Nanobody design against a DUF4160 protein

A helical serine carried the only hydroxyl side chain in a site otherwise made of aliphatic and charged residues. The target was a DUF4160 domain-containing protein from Hyphomicrobiales, possibly just one domain of it, and the binder was a nanobody. Nothing was measured at the bench: all structures and effects on binding were computed.

Target sequence: MHYIHHASAGHSRMPRIATLRSGAAIYVYADDHAPPHFHVRGARSNAQIRIEDLQVMRGFVLKADLVEAIEFAVANSDLLDTKWREFNERD

Starting nanobody: EVQLVESGGGLVQPGGSLRLSCVGSGRSIGDYLMGWYRQAPGQEPEFLARIYTDGSTKYADSVKGRFTISRDLAKSTVYLQMDYLKPEDTAVYYCNALLVSTLENAWGQGTQVTVSS

Predicted structure:
Amino acid sequence: MHYIHHASAGHSRMPRIATLRSGAAIYVYADDHAPPHFHVRGARSNAQIRIEDLQVMRGFVLKADLVEAIEFAVANSDLLDTKWREFNERD
Amino acid sequence: EVQLVESGGGLVQPGGSLRLSCVGSGRSIGDYLMGWYRQAPGQEPEFLARIYTDGSTKYADSVKGRFTISRDLAKSTVYLQMDYLKPEDTAVYYCNALLVSTLENAWGQGTQVTVSS
Repeated sequence: MHYIHHASAGHSRMPRIATLRSGAAIYVYADDHAPPHFHVRGARSNAQIRIEDLQVMRGFVLKADLVEAIEFAVANSDLLDTKWREFNERD
Repeated sequence: EVQLVESGGGLVQPGGSLRLSCVGSGRSIGDYLMGWYRQAPGQEPEFLARIYTDGSTKYADSVKGRFTISRDLAKSTVYLQMDYLKPEDTAVYYCNALLVSTLENAWGQGTQVTVSS
């Protein structure tokens, strides 16, 4: 769902939520599979983390990236829930 | 590493209530993200509830409105109040502690909850 801009296709339509101090980034993708999750992507990290319980669902992630990603998720749980619903749950 | 012991499970009729307790020892639970999961035979573990270090909470949709997580830091205890229990709530219930700074992830032994007439 791209309600705010109806933006053109491409990587700018993939909502980066944040960039971590380690250089890795947090994404919530549109039309992604349940259960609700976010992605941690970096040079040597590419993992999916369940929003509900912060467990790594699949992929690999460096410890430093994971610690920062979970710290972000703890501080921003409402934001992640909101972005998942906006991009993956239609009303 | 924190050690967790659950208690309070038992047999209850549909519509009934139970309060589970999880006592942490070895380290203060105040620094941990505390949570509850359950597992029925032949199924994957299911997340139920989490209480964050600032006291805020999060619930799975399946139990929202019926279950309440809380804690008493002075007693080093986390609770799960379960109301309006249904037969499908029958499972072993587990307490979990996650320390984000080290990724310590500790589990209790579980307590059986059976909801049956």

Residues are numbered sequentially along each chain, not by an antibody scheme. The starting nanobody, which could not be placed reliably on the target, served as the current lead until a trial improved on it.

Trial 1. The nanobody received threonine in place of Lys58 in CDR2, with asparagine in place of Val100 and aspartate in place of Leu103 in CDR3. None of the old residues had a dependable target partner. Predicted binding was weaker. The placement remained uncertain, so no contact could explain the loss.

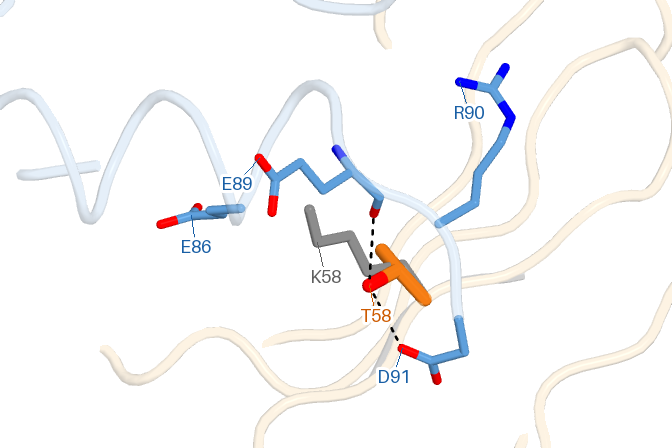
Threonine in place of Lys58 with target Glu86, Glu89, Arg90 and Asp91, the old binder laid onto the new pose (old side chain gray, new orange, target residues blue). Each close-up shows one of several predicted models, with close polar atoms joined by dashes; the text follows the consensus of the predictions, so the two can differ.

Trial 2. CDR3 took glycine in place of Ser101, histidine in place of Leu103 and aspartate in place of Asn105, all positions without established contacts. The modelled interface deteriorated. Again no trustworthy pose emerged, and the three effects could not be separated.

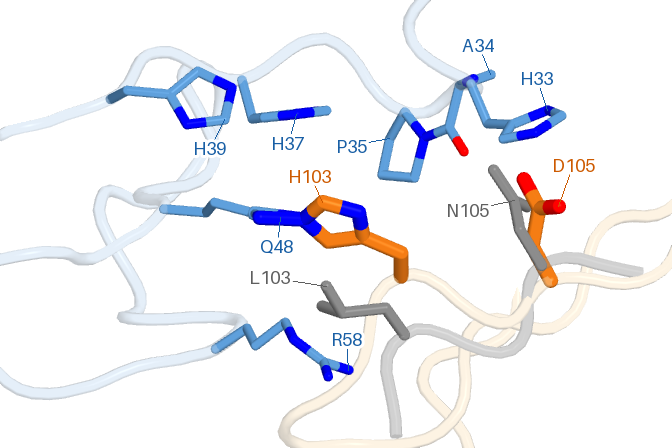
Histidine in place of Leu103 and aspartate in place of Asn105 with target His33, His37 and His39, the old binder laid onto the new pose.

Trial 3. Tyrosine in place of Lys58, whose partners were unknown, exchanged a flexible cation in CDR2 for an aromatic ring. Predicted affinity fell, and the nanobody still had no settled position from which to read a cause.

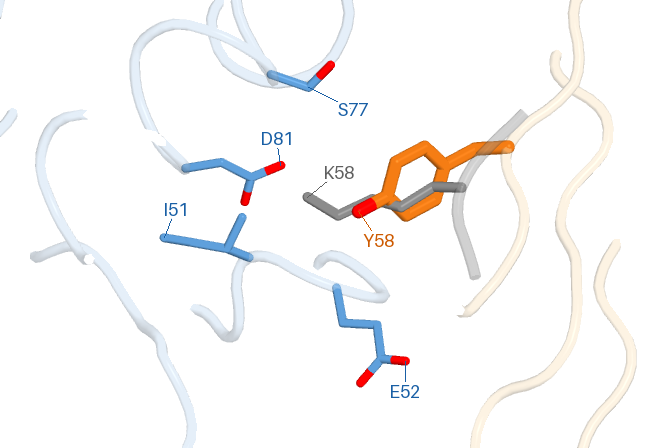
Tyrosine in place of Lys58, with target Ile51, Glu52, Ser77 and Asp81.

Trial 4. Phenylalanine went in place of both Leu33 in CDR1 and Arg50 in CDR2, along with asparagine in place of Ser101. The original residues had no assignable contacts. This variant was expected to be a weaker binder. With its pose unresolved, the loss could not be traced to either ring or to the asparagine.

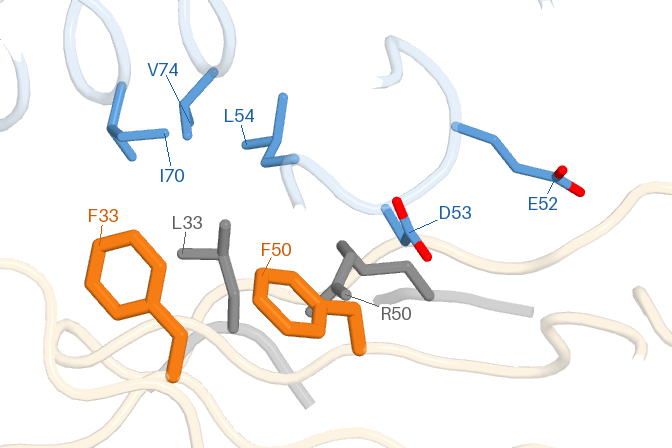
Phenylalanine in place of Arg50 and Leu33, with target Glu52, Leu54, Ile70 and Val74.

Trial 5. Aspartate in place of Ser101 added a negative charge to CDR3, where the serine had no known partner. Predicted binding weakened. An acid might be unwelcome near a site rich in carboxylates, but the placement was too doubtful to show that.

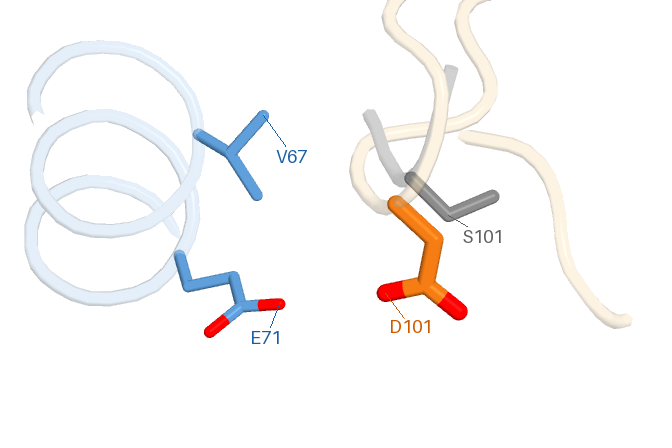
Aspartate in place of Ser101, with target Val67 and Glu71.

Trial 6. Asparagine in place of Lys58 made this CDR2 side chain, still without defined contacts, shorter and neutral. Predicted affinity dropped, and the uncertain complex offered no explanation.

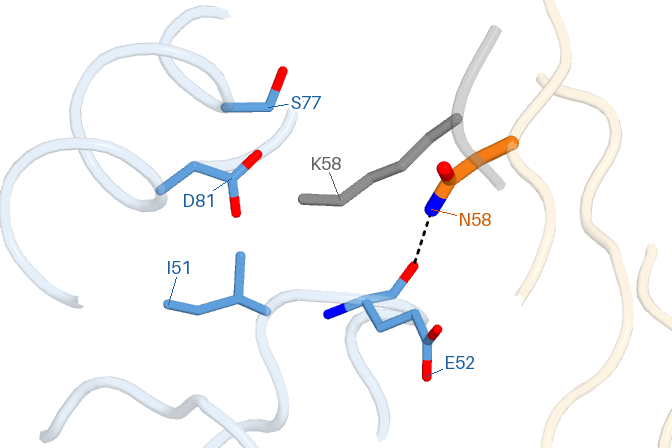
Asparagine in place of Lys58, with target Ile51, Glu52, Ser77 and Asp81.

Trial 7. Serine in place of Tyr52 removed a ring from CDR2 while retaining a hydroxyl. The tyrosine had no reliable contacts. The modelled interface improved greatly, and this design became the current lead. A credible pose now appeared, in which the new serine only grazed target Val74. So light a touch could hardly explain the gain. More probably, the bulky tyrosine had kept the neighbouring nanobody residues from settling against the target.

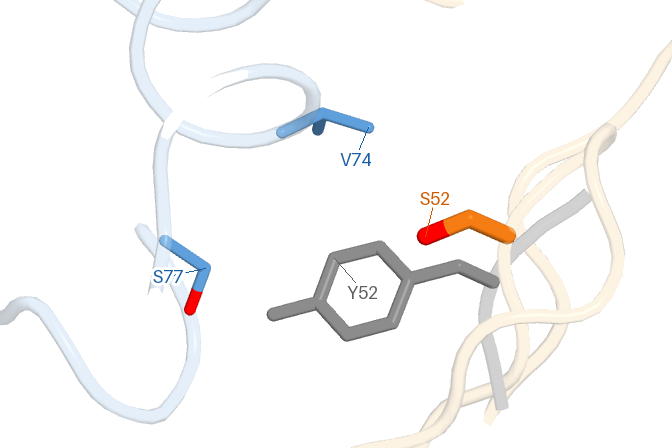
Serine in place of Tyr52, with target Val74 and Ser77.

Trial 8. The replacements were glutamine in place of Arg50, arginine in place of Lys58 and aspartate in place of Thr102. In the current lead, Arg50 hydrogen-bonded to the backbone of the target loop at Ile51 and Glu52 and lay against Leu54. Lys58 rested on the same Ile51 and Glu52 and formed a salt bridge with target Asp81, while Thr102 brushed target Lys63. Predicted binding was far weaker. The pose became unreliable again, plausibly because both CDR2 anchors had been altered, though no one replacement could be blamed.

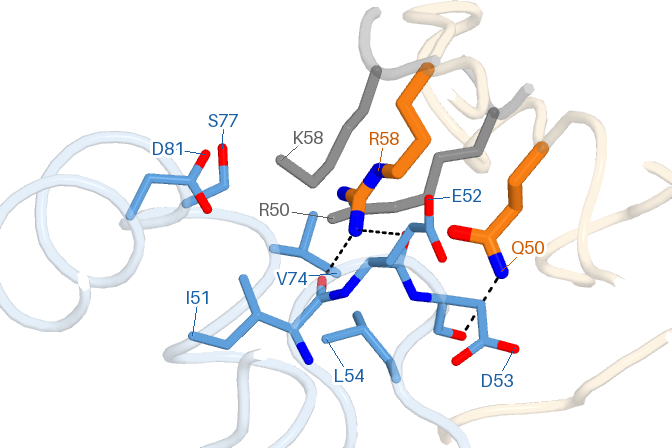
Arginine in place of Lys58 and glutamine in place of Arg50, with target Ile51, Glu52, Leu54 and Asp81.

Trial 9. Leucine in place of Arg50 was the sole replacement, at the residue that bonded to the target's Ile51 and Glu52 backbone and leaned on Leu54. Predicted affinity fell sharply. The leucine scarcely reached Glu52, and the nanobody's Lys58 lost its salt bridge to Asp81, bonding instead to the Ile51 backbone. Framework Tyr37 gained packing and a hydrogen bond with target Asp53, which did not compensate. The loop apparently needed arginine's reach and hydrogen-bond donors, which leucine lacks.

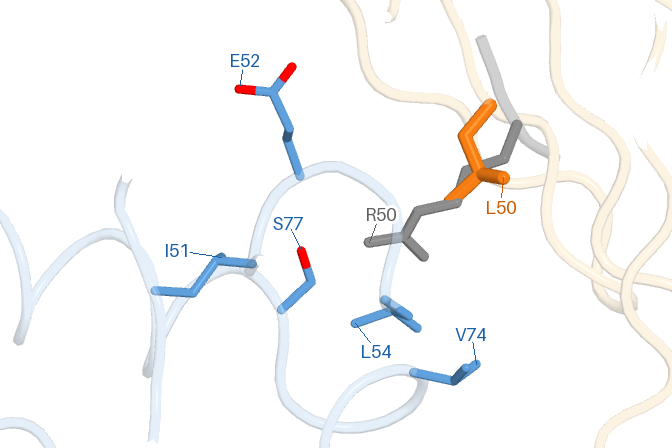
Leucine in place of Arg50, with target Ile51, Glu52, Leu54, Val74 and Ser77.

Trial 10. Tyrosine in place of Lys58 was tried again, now alongside Ser52. The lysine had contacted target Ile51 and Glu52 and paired with Asp81. This time predicted binding was stronger, and the design became the current lead. The tyrosine lay against target Glu52, Ser77 and Asp81 and hydrogen-bonded to Asp81, while Arg50 now also bonded to Ser77. A rigid ring probably filled the space between loop and helix better while keeping a polar link to the acid. The contrast with trial 3 suggested that this benefit depended on the pose that Ser52 allowed.

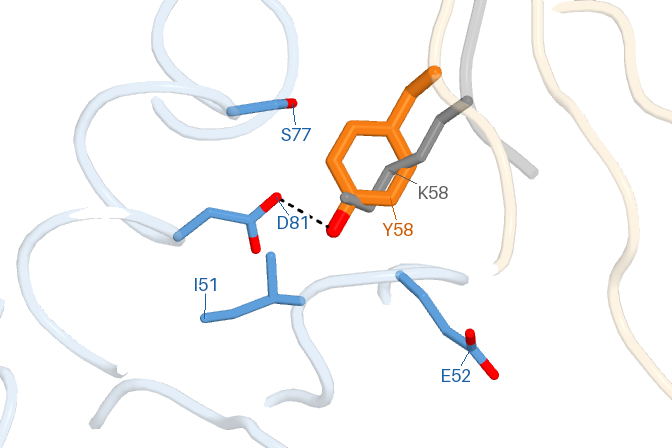
Tyrosine in place of Lys58, with target Ile51, Glu52, Ser77 and Asp81.

Trial 11. Leucine in place of Arg50 was combined with tryptophan in place of Tyr58 and glycine in place of Ser101. Arg50 and Tyr58 had held the target loop and bonded to Ser77 and Asp81 respectively, and Ser101 had lightly touched target Val67. The modelled interface deteriorated badly. The nanobody adopted another pose, with the leucine on target Val74, the tryptophan on Leu54 and Val74, and the glycine making no lasting contact. Hydrophobic packing seemed a poor substitute for the directional bonds, although the individual effects were not separable.

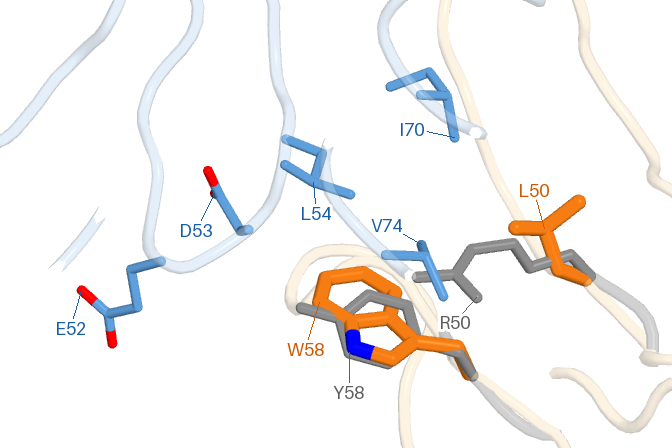
Tryptophan in place of Tyr58 and leucine in place of Arg50 with target Leu54, Ile70 and Val74, the old binder laid onto the new pose.

Trial 12. Arginine in place of Tyr58 put a cation where the ring had met target Glu52, Ser77 and Asp81. The result was expected to be a much weaker binder. The arginine's contacts looked reasonable: packing with Ile51 and Glu52, a hydrogen bond to Ser77 and a salt bridge to Asp81. However, Arg50 lost its own bond to Ser77. The two arginines may have competed for that serine, and as with lysine, charge pairing seemed worth less here than the ring's fit.

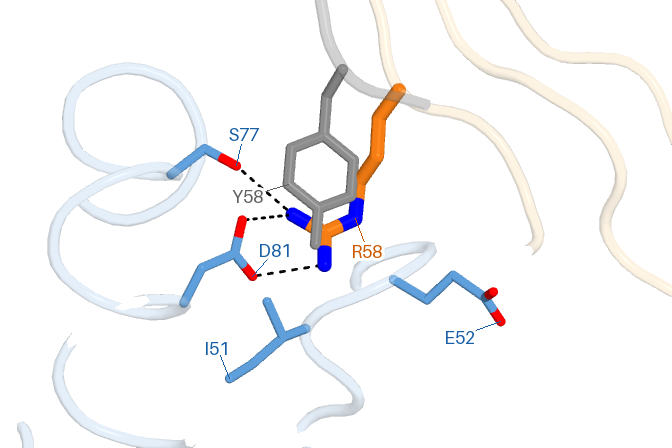
Arginine in place of Tyr58, with target Ile51, Glu52, Ser77 and Asp81.

Trial 13. The nanobody took serine in place of Gly30 in CDR1, asparagine in place of Ser52 and aspartate in place of Glu104 in CDR3. Of the old residues only Ser52 reached the target, skimming Val74. Predicted affinity fell. The asparagine packed against Val74 and hydrogen-bonded to target Ser77, and Arg50 gained packing with Glu52, but Tyr58 no longer rested on Ser77. Positions 30 and 104 stayed clear of the target. Crowding by the larger residue at 52 would fit trial 7, though the other replacements may have contributed.

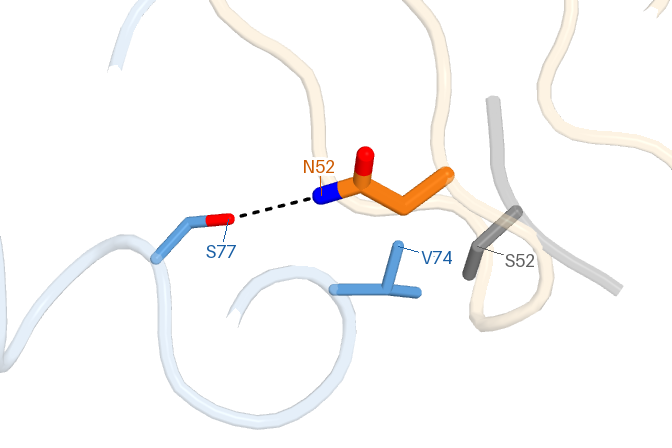
Asparagine in place of Ser52, with target Val74 and Ser77.

Trial 14. Serine in place of Asp54 in CDR2 came with phenylalanine in place of Leu98 and arginine in place of Ser101 in CDR3. Asp54 and Leu98 had made no persistent contact, and Ser101 only a faint one with target Val67. Predicted affinity rose, and all three replacements entered the current lead. The phenylalanine reached target Ile70, the arginine brushed Lys63, Val67 and Glu71, and the serine remained out of contact. Added hydrophobic burial and a more positive charge facing an acidic site were both plausible reasons, but no variant isolated either.

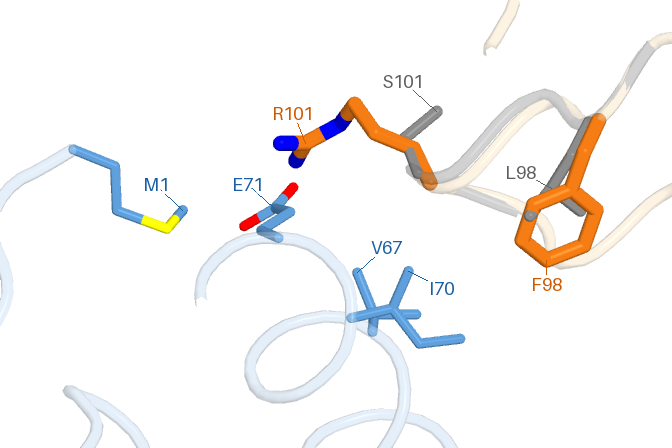
Arginine in place of Ser101 and phenylalanine in place of Leu98, with target Val67, Ile70 and Glu71.

Trial 15. Serine in place of Tyr58 kept a hydroxyl but removed the ring that lay along target Glu52, Ser77 and Asp81 and carried the bond to Asp81. Predicted binding became much weaker. The serine made no stable contact, and Arg50 again lost its bond to Ser77. The ring therefore appeared to provide packing, deliver the hydroxyl to the acid and support the neighbouring arginine.

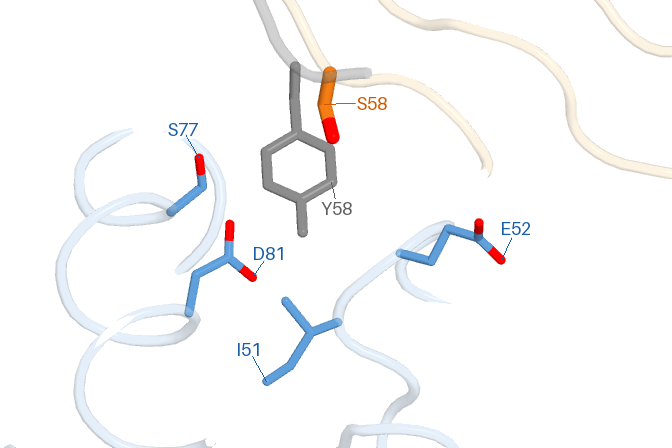
Serine in place of Tyr58, with target Ile51, Glu52, Ser77 and Asp81.

Trial 16. Leucine in place of Val100 lengthened a CDR3 side chain that sat against target Ile70. The modelled interface deteriorated. The leucine kept that contact and extended to target Glu71. Setting a nonpolar group beside a carboxylate may have been costly, or valine's compact, branched shape may have suited the loop better.

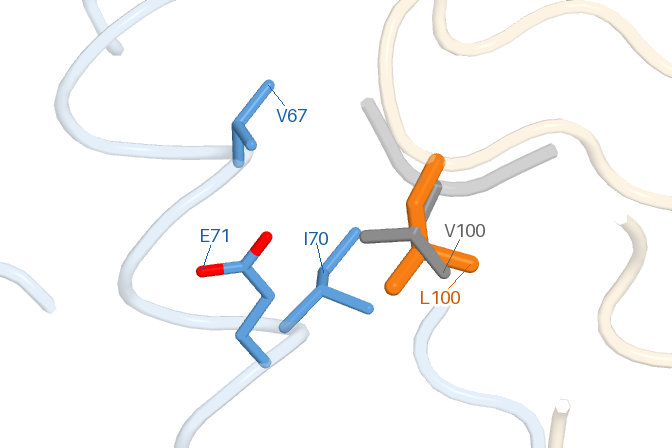
Leucine in place of Val100, with target Val67, Ile70 and Glu71.

Trial 17. Serine in place of Val100 made the same neighbour of target Ile70 smaller and polar. Predicted affinity dropped steeply. The serine still met Ile70, so the contact pattern alone did not explain the loss. Probably a hydroxyl against isoleucine gave up hydrophobic burial without gaining a bonding partner, which would also explain why leucine had cost less.

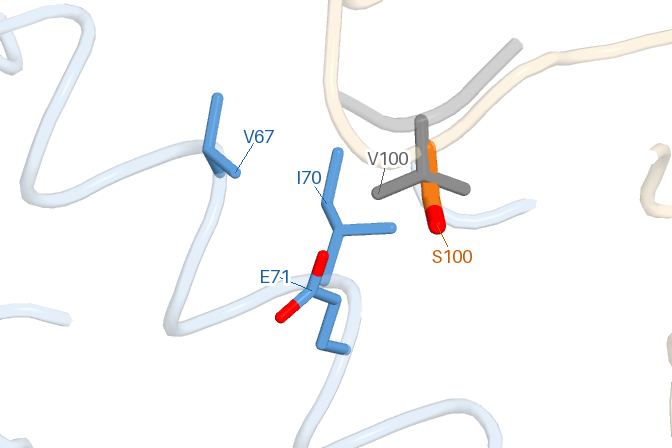
Serine in place of Val100, with target Val67, Ile70 and Glu71.

The best design overall came from trial 14 and carried Ser52, Ser54, Tyr58, Phe98 and Arg101. It had a confidently modelled interface and was expected to be a far stronger binder than the starting nanobody.

Final nanobody: EVQLVESGGGLVQPGGSLRLSCVGSGRSIGDYLMGWYRQAPGQEPEFLARISTSGSTYYADSVKGRFTISRDLAKSTVYLQMDYLKPEDTAVYYCNAFLVRTLENAWGQGTQVTVSS

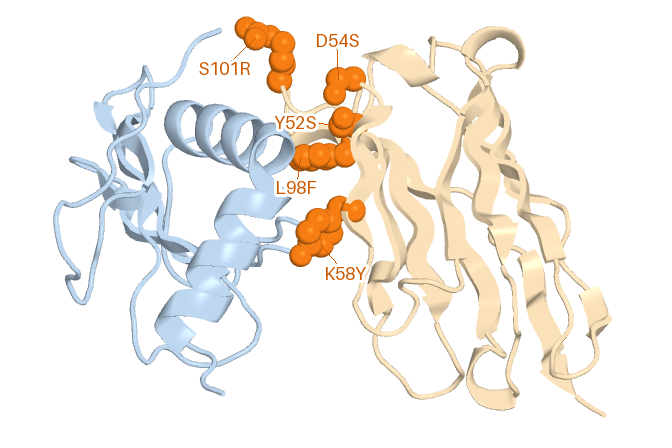
The whole final complex, with the target pale blue, the binder pale orange and the side chains that differ from the start as orange spheres.

For this target, the predictions favored a polar anchor beside a hydrophobic strip. The anchor needed arginine at nanobody position 50, bonding to the target's Ile51 and Glu52 backbone and to Ser77, and tyrosine at 58, packing between loop and helix and bonding to Asp81. A small residue at 52 appeared to make room for both, and framework Phe47 rested on target Glu52 and Asp53.

Along the strip, the nanobody's Leu33 covered target Val74, Phe98 and Val100 covered Ile70, and Leu103 met Lys63, Leu66 and Val67. Position 100 did best with compact, nonpolar valine, whereas Phe98, Ser54 and Arg101 were supported only as a group. The predictions argued against bulk at 52, leucine at 50, a cation or short side chain at 58, and a longer or polar residue at 100. Extra contacts, even salt bridges, were not favored where they disturbed the arrangement of Arg50 and Tyr58.